# Fitting a nanobody to CutA

How does a binder grip a surface that mixes acidic side chains, aromatic rings and exposed backbone? Polar groups need new partners when they give up water, while rings need close company. This is the problem posed by our site on CutA, the periplasmic divalent cation tolerance protein from Colwellia.

The target sequence: MTSLYYIALTTCPNIEVATSIAQGAVKQQLTACVNIIPNIHSVYQWQGEIETDNELLLVMKTEQQTLKTLELFIMQQHPYETPEFICMNIESGAQAYLDWITNSLKK

The starting nanobody: QVQLQESGGGLVQAGGSLRLSCAVSGITVSSVGMYWYRQAPGKQRELVAIIFKSLSAWYADSAKGRFTISRDNTKNTVYLQMDNLKPEDTAVYYCNAHRTYRQYWGQGTQVTVSS

All structures and binding effects here are computed predictions, with none measured at the bench. Residues are numbered sequentially along each chain, without an antibody numbering scheme. Each mutant is built from and compared with the baseline, the best design so far.

## The CDR loops and their footing

Q: True or false: I50V, in the binder's CDR2, is predicted to favor binding.

A: False; it is predicted to disfavor it. I50 only grazes target E16 and V17, yet valine leaves no reliable pose. Such light contacts do not explain the loss.

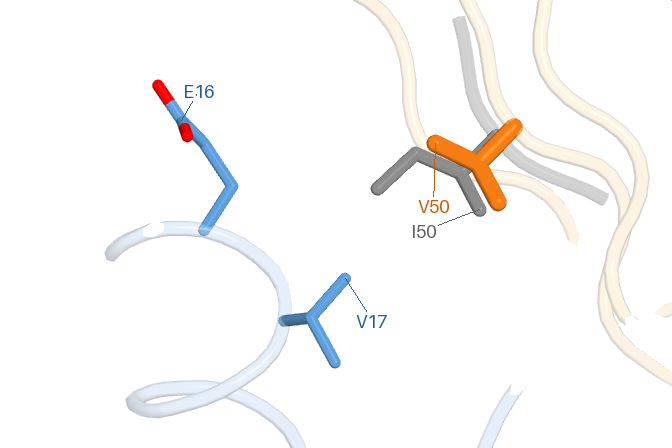
I50V beside target E16 and V17, with the old side chain gray, the new one orange and target residues blue. Each close-up shows one of several predicted models, with close polar atoms joined by dashes; the discussion ignores those that don't recur across predictions.

Q: Do G33E and R102Y together tend to improve or spoil predicted binding?

A: They spoil it badly, and the pose becomes uncertain. In the baseline, G33 bonds backbone to backbone with target P79, while R102 meets target Y44, W46 and E51. Glutamate may crowd the close approach that glycine allows, though neither swap is isolated.

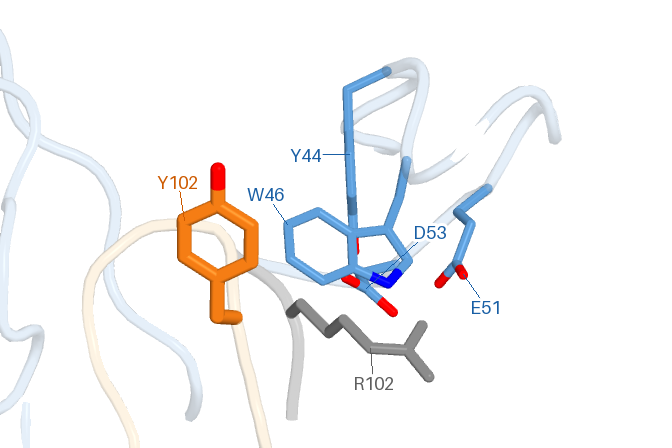
R102Y, laid onto the earlier pose, near target Y44, W46 and E51.

Q: Would you call R99S with T100N and Y101Q a gain or a loss?

A: Seemingly a loss, as modelled. S99 hydrogen-bonds to target E81, N100 to target T82 and Q101 to target E55. These bonds may not repay the lost salt bridge from R99 to target E81, or Y101's lost bond to target E84.

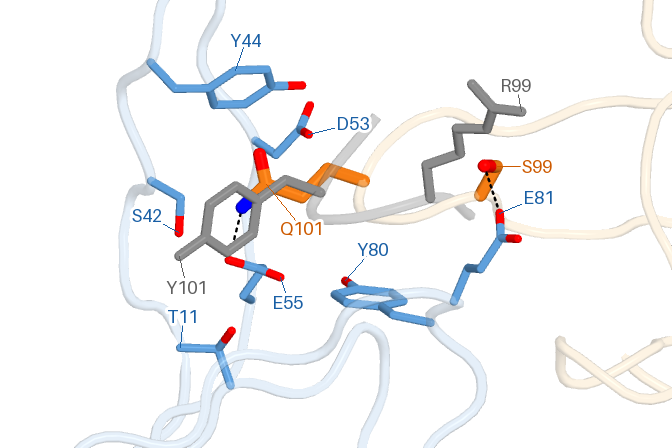
Y101Q and R99S among target Y44, E55, Y80 and E81.

Q: True or false: I27Y with Y104I is expected to favor binding.

A: False; weaker binding is expected. I27 rests against target E81 and Y104 brushes target W46. The mutant cannot be placed with confidence, so the cause remains open.

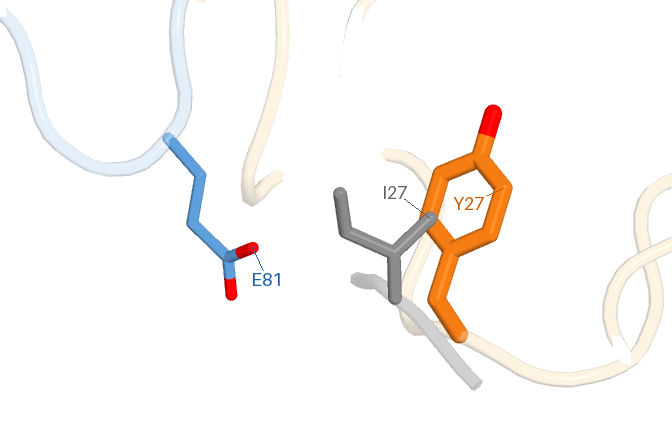
I27Y beside target E81.

Q: Can you tell me whether S54N with R102Y improves or spoils modelled binding?

A: It improves it, and this mutant becomes the baseline. N54 hydrogen-bonds to target Q77, which serine scarcely reaches. Y102 gives up the salt bridge to target E51 but lies against E51 and W46 and keeps the backbone bond to Y44. Binder R99 also gains contact with target W46. Since tyrosine is acceptable here, G33E looks the likelier culprit earlier.

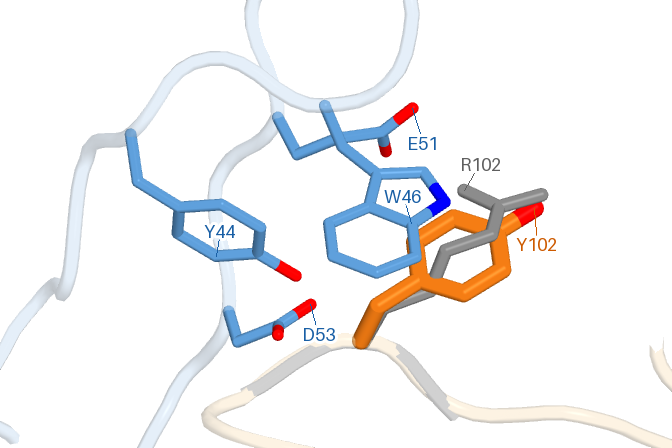
R102Y among target Y44, W46, E51 and D53.

## Around the target's P79–E81 loop

Q: Is the combination of V32I, F52H and Y104N a gain or a loss, in your view?

A: A large predicted loss, with no dependable pose. Baseline V32 leans on target E81, F52 on target S20, and Y104 lightly on target W46. Extra bulk at 32 or a more polar ring at 52 could disturb that fit.

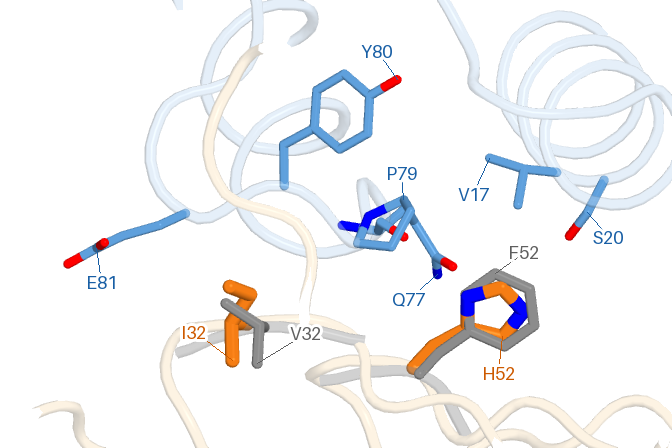
F52H and V32I near target V17, S20, Q77 and E81.

Q: True or false: T100R is predicted to favor binding.

A: False; the prediction worsens. Threonine hardly engages the target, whereas arginine lies on target Y80 and forms a salt bridge with E84. However, binder H98 loses its backbone bond to target E81, and binder Y35 and R99 lose packing. The new charge pair may cost more than it returns.

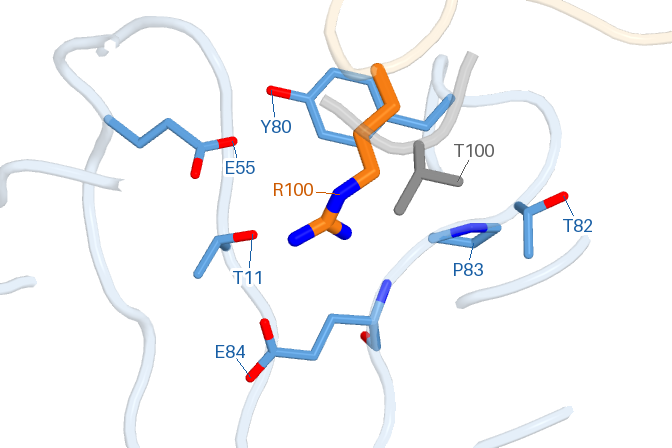
T100R near target Y80, T82 and E84.

Q: Do K53M and H98F tend to improve or spoil computed binding?

A: They spoil it severely, leaving no trustworthy pose. K53 donates hydrogen bonds to the backbone of target M75, H78 and Y80, where a helix ends. Exposed carbonyls suit lysine's positive tip, which methionine lacks. That is a plausible cause, though replacing H98, which touches target P13, Y80 and E81, may contribute.

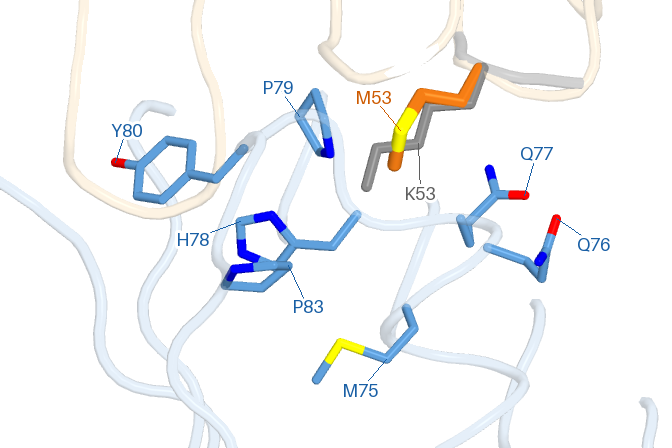
K53M, laid onto the earlier pose, near target M75, H78 and Y80.

Q: Would you judge N54S with H98D a gain or a loss?

A: A heavy loss in the prediction. S54 touches target Q76 but drops the bond to Q77. D98 retains target Y80 but loses P13, and binder positions 98 and 99 both lose their backbone bonds to target E81. An added negative charge may be unwelcome beside this acidic loop.

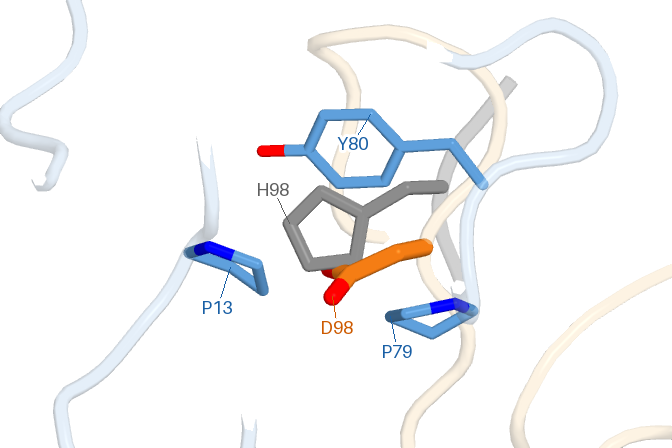
H98D beside target P13, P79 and Y80.

## The target's strands and neighboring helices

Q: True or false: Y101P is expected to favor binding.

A: False; it is expected to disfavor it strongly, and no clear pose emerges. Y101 covers target Y44 and E55 and hydrogen-bonds to E84. Proline has neither that reach nor a hydroxyl, and in this baseline apparently nothing compensates.

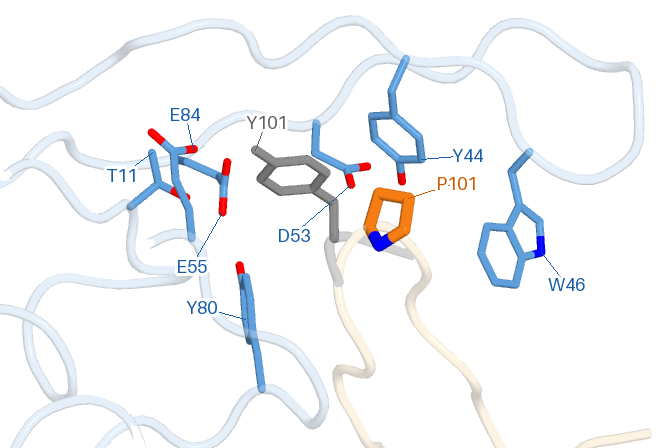
Y101P, laid onto the earlier pose, near target Y44, E55 and E84.

Q: Would you say F52Q with W58Q improves or spoils predicted binding?

A: It spoils it greatly, and the binder's placement is uncertain. F52 and W58 rest on target helix residues S20 and E16, respectively. Flexible, polar glutamines probably make poor substitutes for those broad rings.

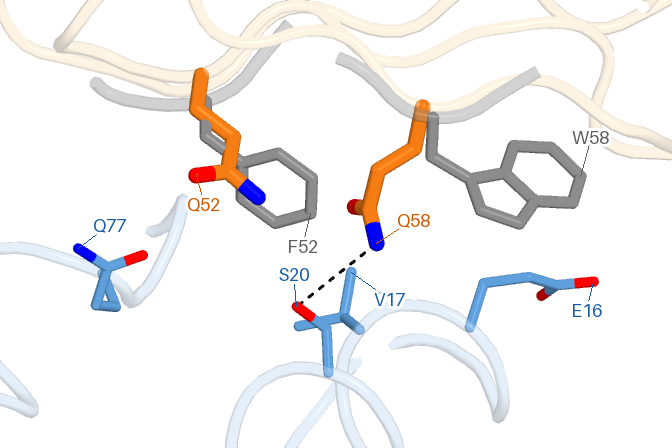
F52Q and W58Q near target E16, V17 and S20.

Q: Taken together, are K53P, H98R and Y101E a gain or a loss?

A: A large computed loss, without a credible pose. Proline removes lysine's bonds to the target backbone, arginine needs more room near target P13, and glutamate brings negative charge toward target E55 and E84. Any of these could matter.

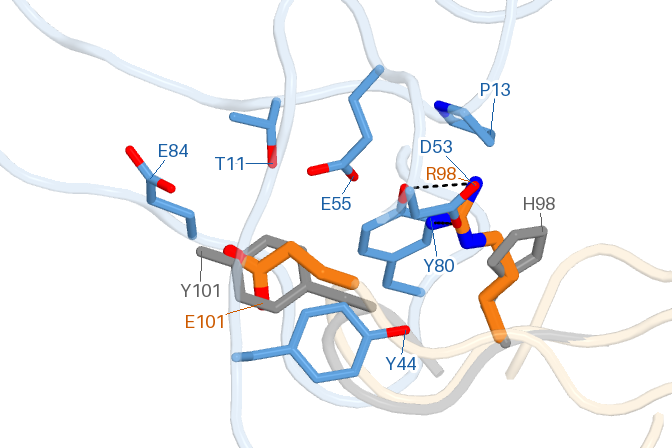
Y101E and H98R near target P13, Y44, E55 and E84.

Q: True or false: S31R, T100R and Y101P together are predicted to favor binding.

A: True, and all three join the baseline. R31 settles against target E81, which serine only skims. R100 now bonds to target Y44 and forms salt bridges with D53 and E55, while P101 nestles against target Y44, W46 and E51. The gain comes despite lost bonds from binder N54 and H98.

T100R and Y101P each lose alone, so context matters. Perhaps removing tyrosine frees the space by target Y44 and E55 for arginine, although S31R's share cannot be separated.

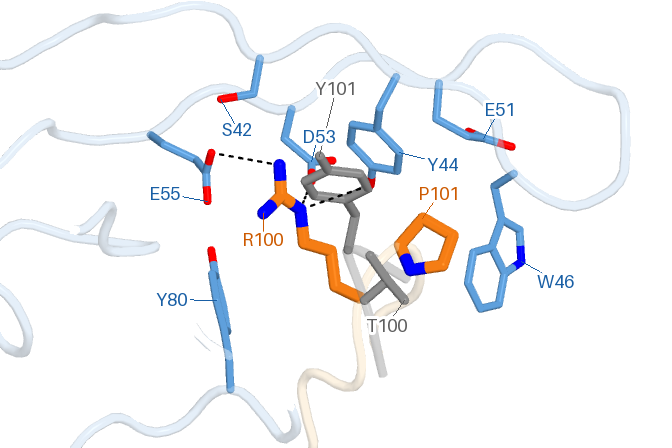
Y101P and T100R near target Y44, W46, D53 and E55, with the old binder laid onto the new pose.

## CDR3 against the target's loops

Q: Does R99Q tend to improve or spoil modelled binding?

A: It tends to improve it, and the swap is carried forward. In this baseline, R99 has only a faint contact with target E81. Glutamine hydrogen-bonds to the backbone of target P79 and E81 and rests on Y80, suggesting that a shorter amide fits better here. Binder Y102 also gains bonds to target W46 and Q47, although binder R100 loses its salt bridge to target D53.

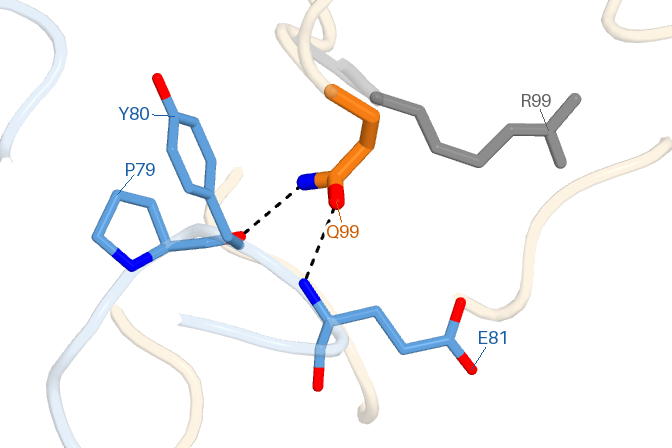
R99Q beside target P79, Y80 and E81.

Q: Is H98F with Y102R a gain or a loss, would you say?

A: Seemingly a loss, by prediction. F98 sits closer against target P13 and Y80, but neighboring Q99 loses its hold on the target backbone. R102 trades tyrosine's bonds to target W46 and Q47 for a salt bridge with E51. Either exchange could be responsible.

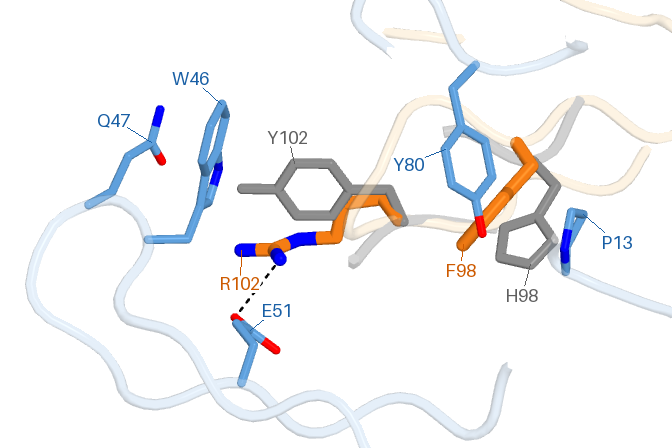
Y102R and H98F near target P13, W46, Q47, E51 and Y80.

## CDR2 against the target's helices

Q: True or false: K53Y is expected to favor binding.

A: False; expected binding falls sharply, and the pose is unresolved. A bulky phenol probably cannot reproduce lysine's bonds to the backbone of target M75, H78 and Y80. This swap stands alone, so it directly implicates position 53.

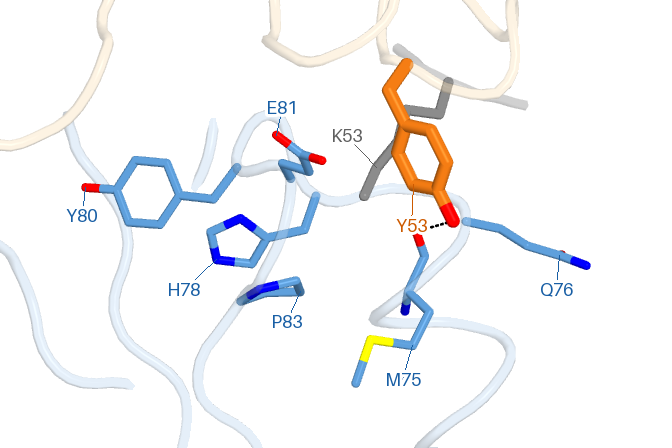
K53Y near target M75, H78 and Y80.

Q: Can you say whether I50L improves or spoils computed binding?

A: It tends to spoil it. Leucine still grazes target V17 but loses isoleucine's faint touch on E16. The contacts explain little, although the loss with valine too suggests that isoleucine's shape matters.

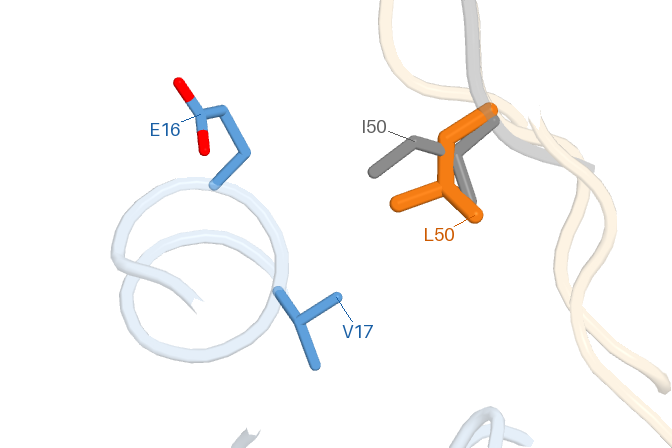
I50L beside target E16 and V17.

Q: Would you call N54H with Y102F a gain or a loss?

A: A large predicted loss. H54 still touches target Q76 but loses asparagine's backbone bond to it and the contact with Q77. F102 stays against target W46 but, lacking a hydroxyl, no longer bonds to W46 or Q47. Lost hydrogen bonds at either position may explain the drop.

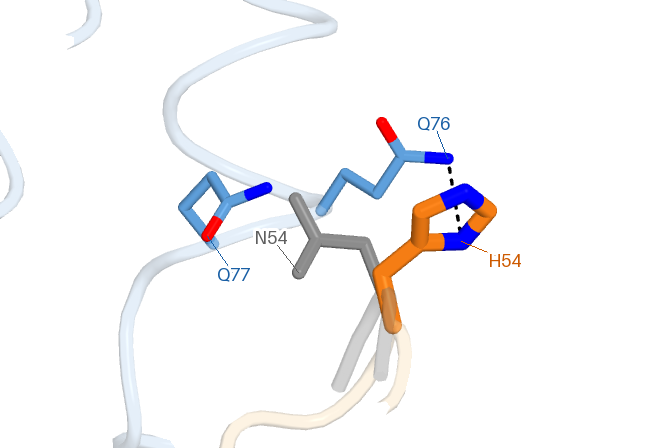
N54H beside target Q76 and Q77.

## The whole interface

The best design carries S31R, S54N, R99Q, T100R, Y101P and R102Y. Its interface is confidently modelled, and it is predicted to bind far better than the start.

Its sequence: QVQLQESGGGLVQAGGSLRLSCAVSGITVSRVGMYWYRQAPGKQRELVAIIFKNLSAWYADSAKGRFTISRDNTKNTVYLQMDNLKPEDTAVYYCNAHQRPYQYWGQGTQVTVSS

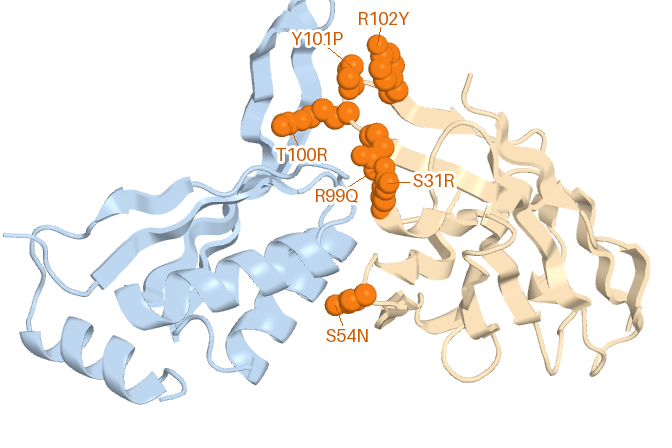
The final complex, with the target pale blue, the binder pale orange and side chains that differ from the start as orange spheres.

So what does CutA want? The predictions favor partners for its exposed backbone from M75 to E81: lysine at binder position 53, glutamine at 99 and, less certainly, asparagine at 54 and glycine at 33. Over the target's acidic, aromatic strands, they favor binder R100 and P101 together, in company with R31 beside target E81, and a tyrosine at 102 that both packs and hydrogen-bonds. Against the helices, they favor keeping binder I50 and the rings of F52 and W58.

They argue against replacing K53 or introducing R100 or P101 alone. Mutants with an acid at binder position 33, 98 or 101 all fare poorly, though each carries other swaps. Even on this acidic surface, the predictions discourage adding a salt bridge at the expense of hydrogen bonds to the target's backbone.